# Substitutions in a minibinder against a ChrR-like cupin

The target is a bacterial ChrR-like cupin domain-containing protein.

Target sequence: MTITEHPGYEWTSVAETPVREIFPGIRVRLLWSGENGAKAAVLEMDPETSWEGIDEHSPGPEEVFVVSGTFNDGFRDYPAGSFIHAPAGSSHVPQSTTGCTLFLFYPEG

Starting binder sequence: SLSPEGAKREMEGLVEELKRALAEPGVDATAAQREQYRKLAEVAAEVPDTPDMRAFTNKMRAKLSKALKDHVFEMFAKDNQ

Predicted starting complex, target first:
Amino acid sequence: MTITEHPGYEWTSVAETPVREIFPGIRVRLLWSGENGAKAAVLEMDPETSWEGIDEHSPGPEEVFVVSGTFNDGFRDYPAGSFIHAPAGSSHVPQSTTGCTLFLFYPEG
Amino acid sequence: SLSPEGAKREMEGLVEELKRALAEPGVDATAAQREQYRKLAEVAAEVPDTPDMRAFTNKMRAKLSKALKDHVFEMFAKDNQ
């Protein structure tokens, strides 16, 4: 059996994705955009950085996977390998002493 | 001094002002958001520090941050034009 194409598959790599700095030392990379505002992204935080404000999850939830380093949401540390479901309407203040890389998914934007 | 209702209306106006500023080509989006945070703090300082006003002010801070985050994602779409 040979797989020669994947209808509907989309792919990229972090090295080839567009990147934008949202705050000094904090970058977002867009991996994929889907229907109804769905988005997949990578967030990179340099050491000793913090979100400048309050990050609220709307209209939908935010699914987070900590790829590397330690993420802190203002309440606790999440080491690499952590998964976080942040329900719609919730808020936090993303920060990292060590620096971290997060995968983010917004199923509803 | 500013009434709580008047302060809330001014804070909502600051959020809308940021959204309009972010729609301008070439905007320094981070600087614009920082300025609106500063203005929001000034409005909050003109009213009594009550739990209701703190909750509303934090709600507006979240809306300012959301406006910047939405803008950043929208810029990716414009880069693909």

All structures and binding outcomes here are computed predictions, and none has been checked by experiment.

## R61N/L68E

Q: Binder R61 rests on target I54, and binder L68 on target I22 and F23. With R61N/L68E, would the complex be more or less stable?

A: Much less stable, by prediction, so the starting design remains the running best. The mutant cannot be placed reliably on the target, leaving its contacts unknown. A carboxylate may suit the hydrophobic patch poorly, but either substitution could be responsible.

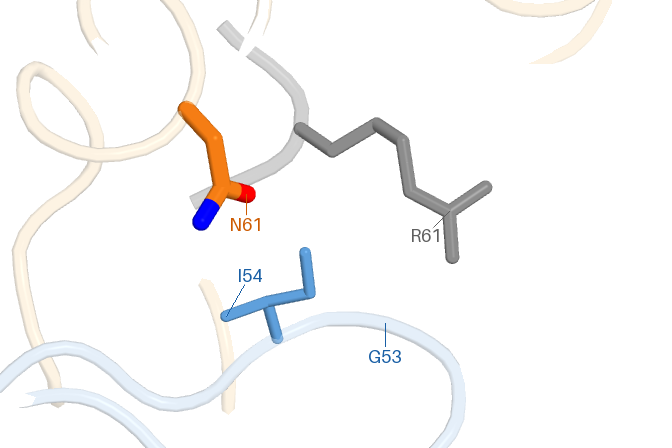
R61N, overlaid on the earlier design's pose near target G53 and I54, with the old side chain gray, the new one orange and target residues blue. Dashes in these pictures mark polar contacts in a single prediction; the text goes by what most predictions agree on, which may be fewer bonds.

## F73Y/F76L

Q: Binder F73 sits against target V28, L30, K39, A41 and Y106, while binder F76 covers target P18 to R20 and V28 to L30. Which direction does binding move with F73Y/F76L?

A: Sharply upward in the prediction, and this mutant becomes the running best. Binder Y73 occupies the same pocket and hydrogen-bonds to target Y106. Binder L76 releases target P18, which binder D79 and N80 now touch, and N80 hydrogen-bonds to the backbone of target L30. Both the added hydroxyl and the smaller leucine may help the helix settle.

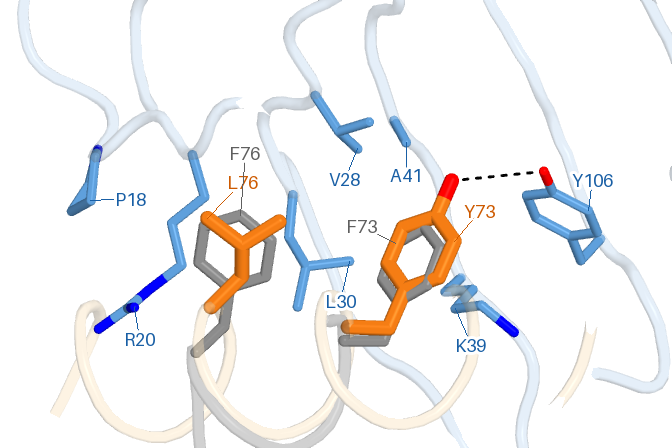
F73Y/F76L among target P18, R20, V28, L30 and Y106.

## L76Y/N80V

Q: Binder L76 lies across target V19, R20 and V28 to L30. Binder N80 touches target P18 and bonds to the target L30 backbone. Does L76Y/N80V reduce affinity?

A: Yes, predicted affinity falls greatly, and no dependable bound arrangement emerges. Tyrosine may crowd the site, and valine has no side-chain amide for hydrogen bonding.

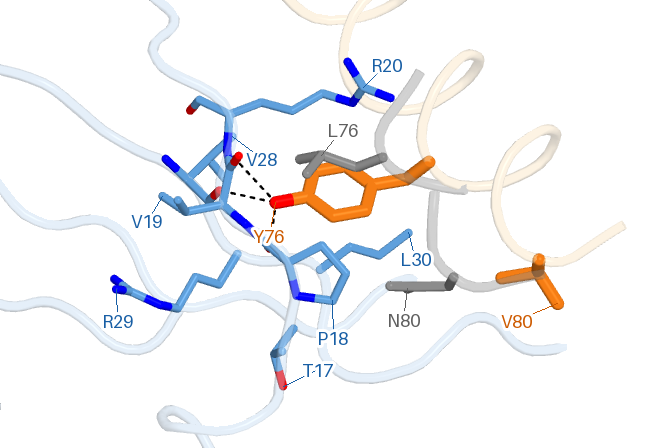
L76Y/N80V beside target T17 to R20 and V28 to L30.

## T30L/Y37R

Q: On the binder's second helix, T30 bonds to the backbone of target I22 and touches target F23, while binder Y37 meets target G53. Does T30L/Y37R favour binding or disfavour it?

A: It favours binding in the model, and both substitutions are carried forward. Binder L30 gives up the hydrogen bond and lies against target F23 and P24. Binder R37 contacts target E52, whose backbone gains a bond from binder S65. Leucine plausibly suits the nonpolar rings, and arginine the nearby negative charge.

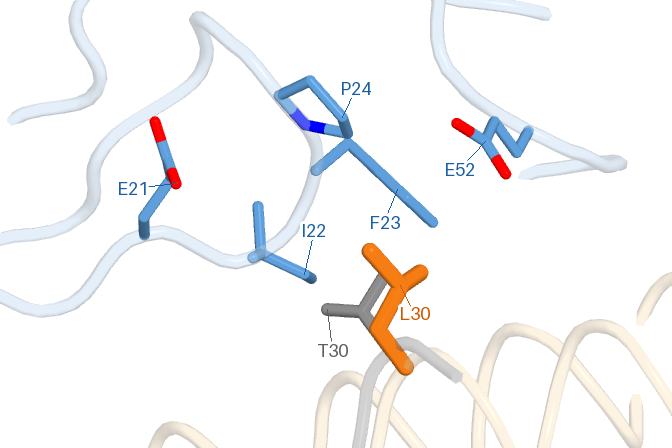
Binder T30L near target I22, F23 and P24.

## R34M/V72I

Q: Binder R34 forms a salt bridge with target E52, and binder V72 touches target I22. Does R34M/V72I compromise binding?

A: Yes, modelled binding is severely compromised. Binder I72 still meets target I22, but binder M34 only grazes target E52, and binder Q33 and S65 lose their bonds to that residue's backbone. Removing the charge pair probably loosens the hold on this loop, though the larger isoleucine may also matter.

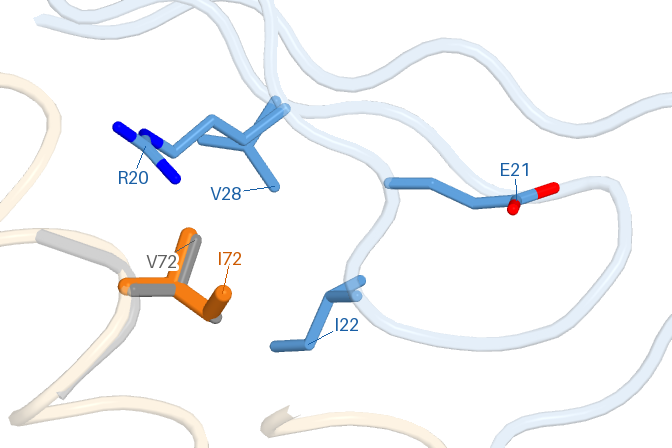
V72I beside target R20, E21, I22 and V28.

## R34Y/K66T

Q: Binder R34 pairs with target E52, while binder K66 leans on target S58 and bonds to its backbone. What is the net effect of R34Y/K66T?

A: A net loss in predicted binding. Binder Y34 finds no lasting partner, and binder T66 hardly reaches target E56. Hydrogen bonds to target Y106 and the target E52 backbone also disappear. Neither replacement appears able to do the work of the long, basic original.

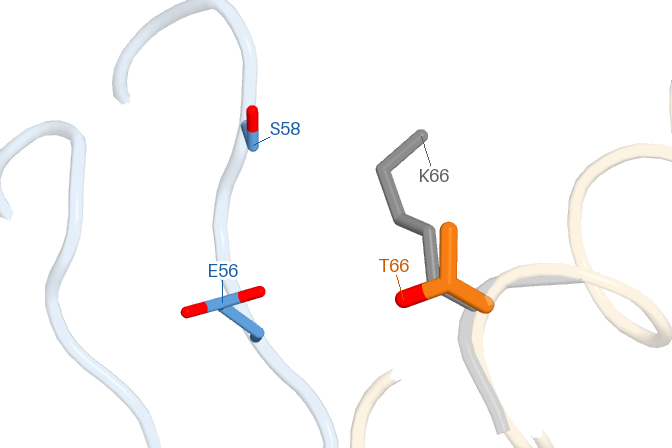
K66T near target E56 and S58.

## R61K/L68K

Q: Binder R61 contacts target I54, and binder L68 contacts target I22 and F23. Would R61K/L68K make the complex more or less stable?

A: About equally stable, as computed, so the running best is unchanged. Binder K61 still meets target I54. Binder K68 leaves target F23 but touches target I22 and bonds to its backbone. Lysine's long hydrocarbon stem may partly stand in for leucine.

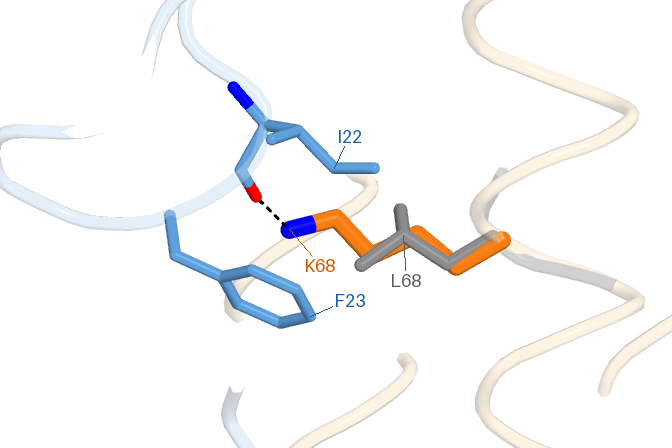
L68K beside target I22 and F23.

## V72M/M75Y

Q: On the binder's third helix, V72 touches target I22 and M75 touches target R20. Which way does binding move with V72M/M75Y?

A: Steeply downward, by prediction. Both positions keep their partners, and binder M72 also reaches target R20, but binder K69 loses its hydrogen bond to target Y106. Extra bulk may shift the helix, although the contacts do not clearly explain so large a drop.

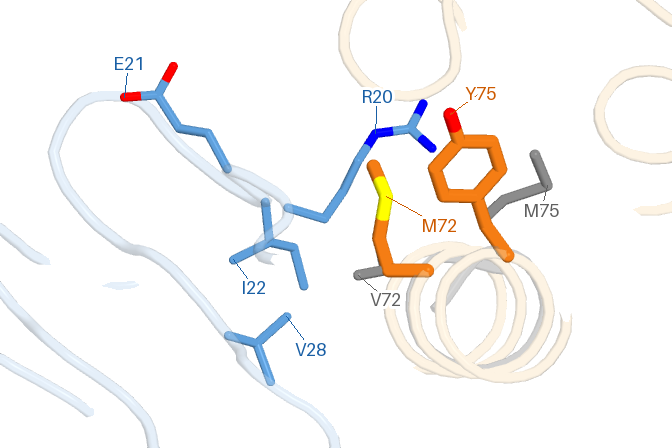
V72M/M75Y near target R20, I22 and V28.

## M75W/L76Y

Q: Binder M75 rests on target R20, and binder L76 spans target V19, R20 and V28 to L30. Does M75W/L76Y reduce affinity?

A: Yes, computed affinity is far lower. Binder W75 stays on target R20, while binder Y76 bonds to the backbones of target P18 and L30 but leaves V19, R20 and V28. Binder Y73 also loses target L30, and binder K69 its bond to target Y106. The new hydrogen bonds apparently cannot repay the disturbed packing.

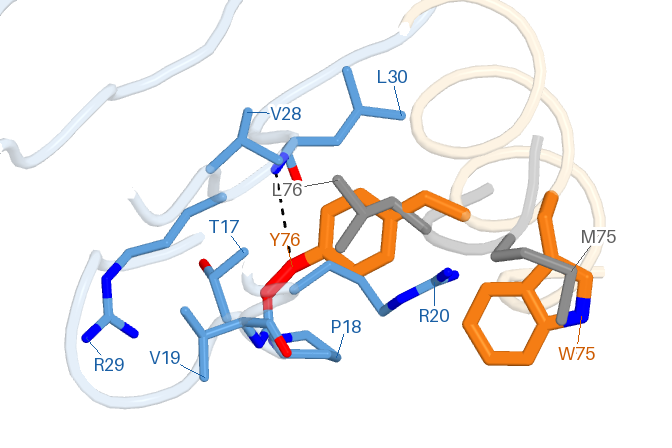
M75W/L76Y beside target T17 to R20 and V28 to L30.

## L30I/S65R

Q: Binder L30 lies against target F23 and P24, and binder S65 bonds to the backbones of target E52 and I54. Is L30I/S65R favourable or unfavourable for binding?

A: Strongly unfavourable in the model. Binder I30 shifts to target E21, I22 and F23. Binder R65 touches target G53 and I54 and keeps only the bond to I54, while binder Q33 and R37 lose their contacts with target E52. Arginine may be too large to sit so near this loop, though isoleucine's branching could contribute.

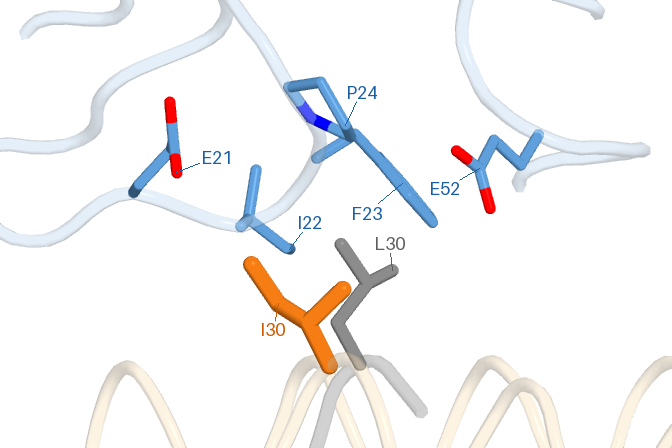
Binder L30I near target E21, I22, F23 and P24.

## R61D/S65T

Q: Binder R61 rests on target I54, and binder S65 hydrogen-bonds to the target backbone at E52 and I54. Is binding compromised by R61D/S65T?

A: No, predicted binding strengthens, and this mutant becomes the running best. Binder D61 bonds to the backbone of target I54, and binder T65 trades serine's hydrogen bonds for packing against target G53 and I54. Binder R37 gains target G53, and binder K69 moves its packing from target Y106 to I22. The two short side chains may fit the loop more closely.

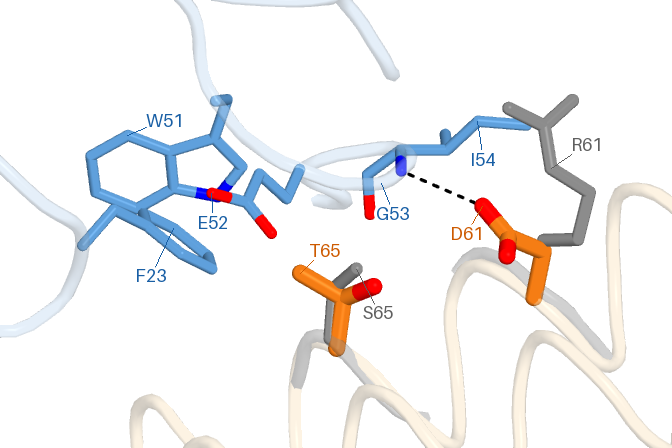
R61D/S65T along target W51 to I54.

## R34H/K59R

Q: Binder R34 makes its salt bridge to target E52, and binder K59 just brushes target E56. What is the net effect of R34H/K59R?

A: A net loss in modelled binding. Binder H34 scarcely meets target E52, and binder R59 has no consistent contact. Histidine is shorter than arginine and mostly neutral, so the missing salt bridge is the likelier cause.

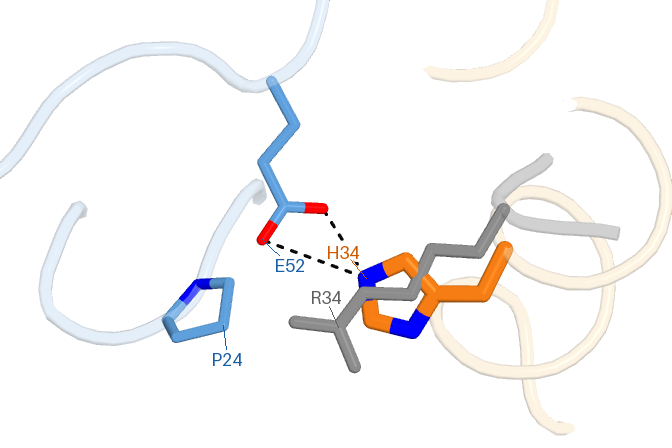
R34H near target P24 and E52.

## R34K/D79V

Q: Binder R34 pairs with target E52, while binder D79 pairs with target R20 and touches target P18. With R34K/D79V, would the complex be more or less stable?

A: Less stable, by prediction. Binder V79 keeps target P18, but both salt bridges vanish, as does the bond from binder N80 to target L30. Binder K34 holds no steady contact despite its charge, suggesting that arginine's reach or shape matters.

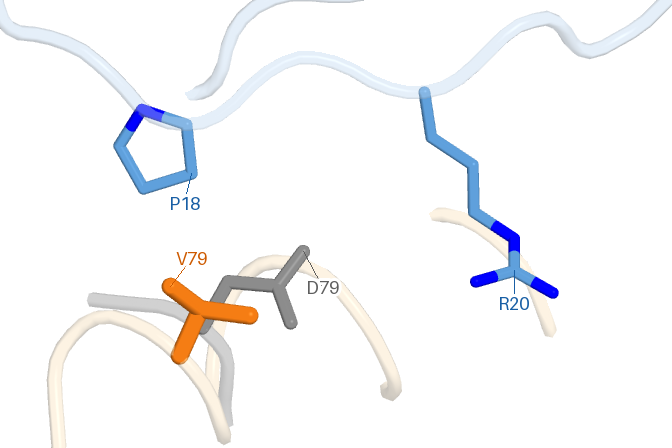
D79V beside target P18 and R20.

## D61T/L76Q

Q: Binder D61 bonds to the target I54 backbone, and binder L76 covers target V19, R20 and V28 to L30. Which direction does binding move with D61T/L76Q?

A: Downward, as computed. Binder T61 touches target G53 and I54 without the hydrogen bond. Binder Q76 leaves target V19 and bonds to the target backbone at P18, V28 and L30. Burying a polar amide may cost more than those bonds return, though its effect cannot be separated from that of D61T.

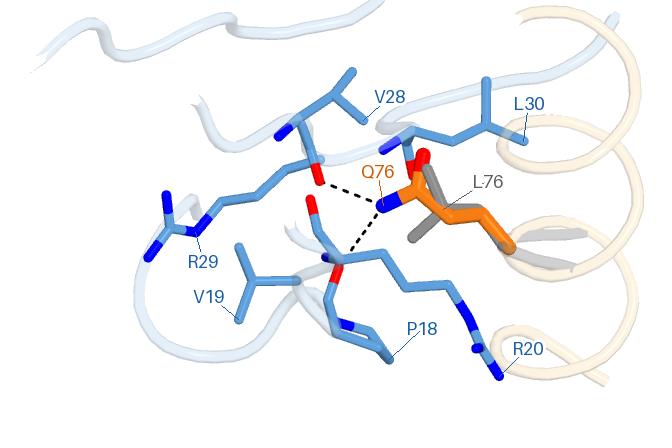
L76Q among target P18 to R20 and V28 to L30.

## A62V/Y73L

Q: Binder A62 touches target I54. Binder Y73 sits against target V28, L30, K39 and A41 and bonds to target Y106. Does A62V/Y73L reduce affinity?

A: Yes, expected affinity drops. Binder V62 adds contact with target E56, but binder L73 only skims target V28, L30 and K39. Leucine probably underfills the pocket, and it has no hydroxyl to offer target Y106.

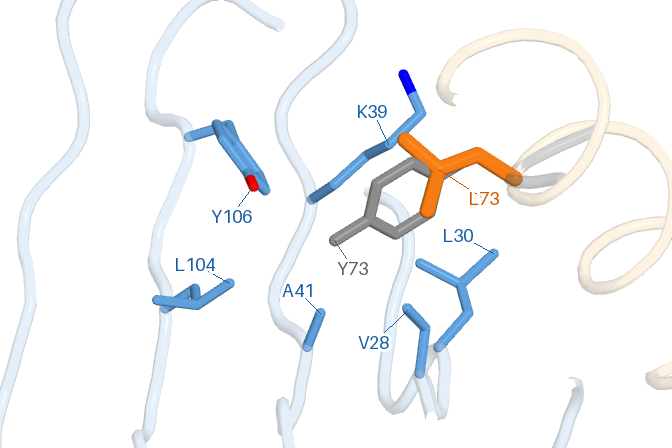
Y73L among target V28, L30, K39, A41 and Y106.

## A62Y/K69D

Q: Binder A62 meets target I54, while binder K69 touches target I22 and forms a salt bridge with target D55. Does A62Y/K69D favour binding or disfavour it?

A: It heavily disfavours binding in the prediction. Binder Y62 contacts target I54 and E56, while binder D69 loses the salt bridge and only grazes target I22 and W51. An acid near target D55 is likely to be repelled, and the tyrosine may add crowding.

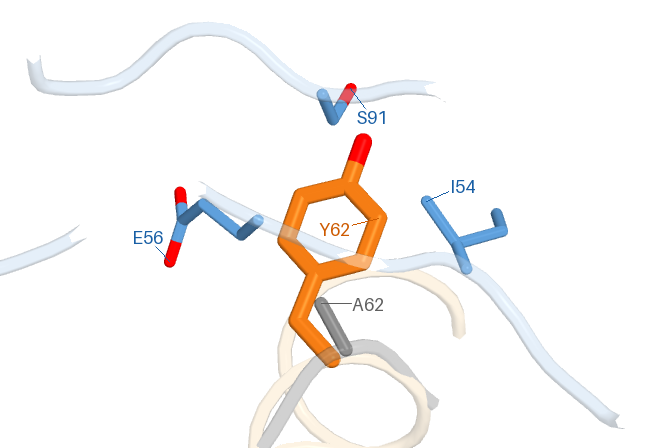
A62Y near target I54, E56 and S91.

## R34V/D79E

Q: Binder R34 and D79 form salt bridges with target E52 and R20 respectively, and D79 also touches target P18. Does R34V/D79E compromise binding?

A: Yes, predicted binding suffers greatly. Binder E79 preserves both of aspartate's contacts, whereas binder V34 has no stable partner. This points to the lost arginine, although a cost from the longer acid cannot be excluded.

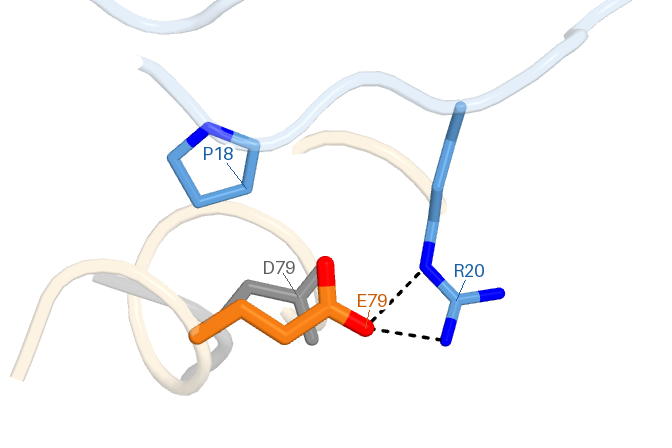
D79E beside target P18 and R20.

## K66H/L68F

Q: Binder K66 leans on target S58, and binder L68 on target I22 and F23. What is the net effect of K66H/L68F?

A: Essentially none in the model, so neither substitution is kept. Binder H66 stays on target S58 and bonds to its backbone, and binder F68 retains leucine's partners. Packing against target P24 and R29 is lost elsewhere, perhaps offsetting any gain.

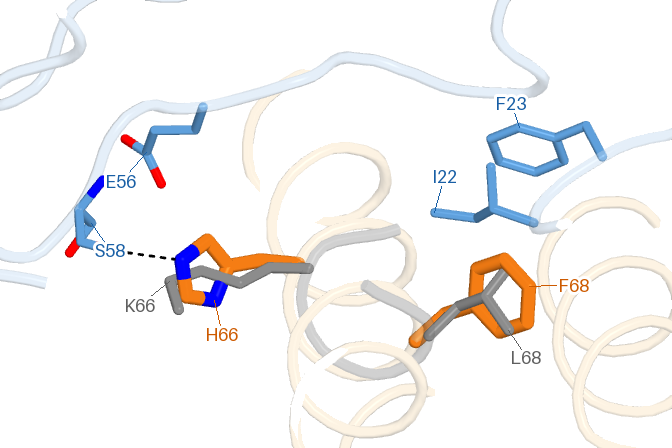
K66H/L68F near target I22, F23, E56 and S58.

## The overall best

The highest-ranked design carries T30L/Y37R/R61D/S65T/F73Y/F76L. It is predicted to bind far better than the start, and its interface is modelled with confidence.

Its sequence: SLSPEGAKREMEGLVEELKRALAEPGVDALAAQREQRRKLAEVAAEVPDTPDMRAFTNKMDAKLTKALKDHVYEMLAKDNQ

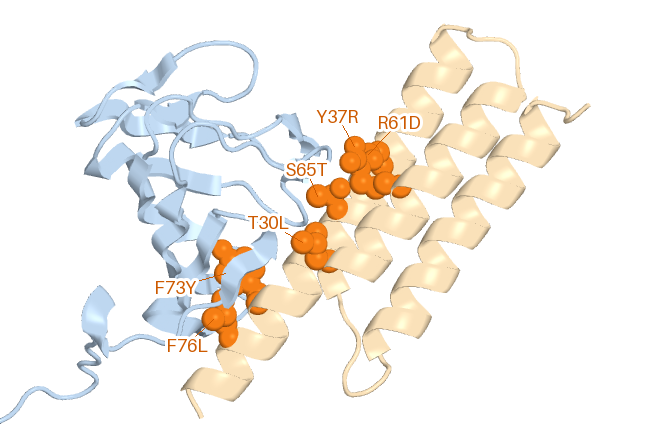
The whole final complex, with the target pale blue, the binder pale orange and the side chains that differ from the start as orange spheres.

## What this target wants from a binder

Every mutant pairs two substitutions, so preferences at single positions are inferences.

Against the target's strands, the predictions favour tyrosine at binder position 73, filling the pocket and bonding to target Y106, together with leucine at binder position 76, lying across target V19, R20 and V28 to L30. Along target E52 to I54, they favour binder R37 and the short side chains of binder D61 and T65. Binder L30 suits the nonpolar surface of target F23 and P24.

The predictions also favour keeping the charge pairs: binder R34 with target E52, binder K69 with target D55, and binder D79 with target R20. Every mutant that replaces R34 ranks lower, even the one with lysine.

Binder positions 66 and 68 look more tolerant, accepting histidine at 66 and lysine or phenylalanine at 68. The predictions disfavour binders with an acid at 68 or 69, larger side chains at 62, 72 or 75, arginine at 65, leucine at 73, or tyrosine or glutamine at 76, even where these add contacts.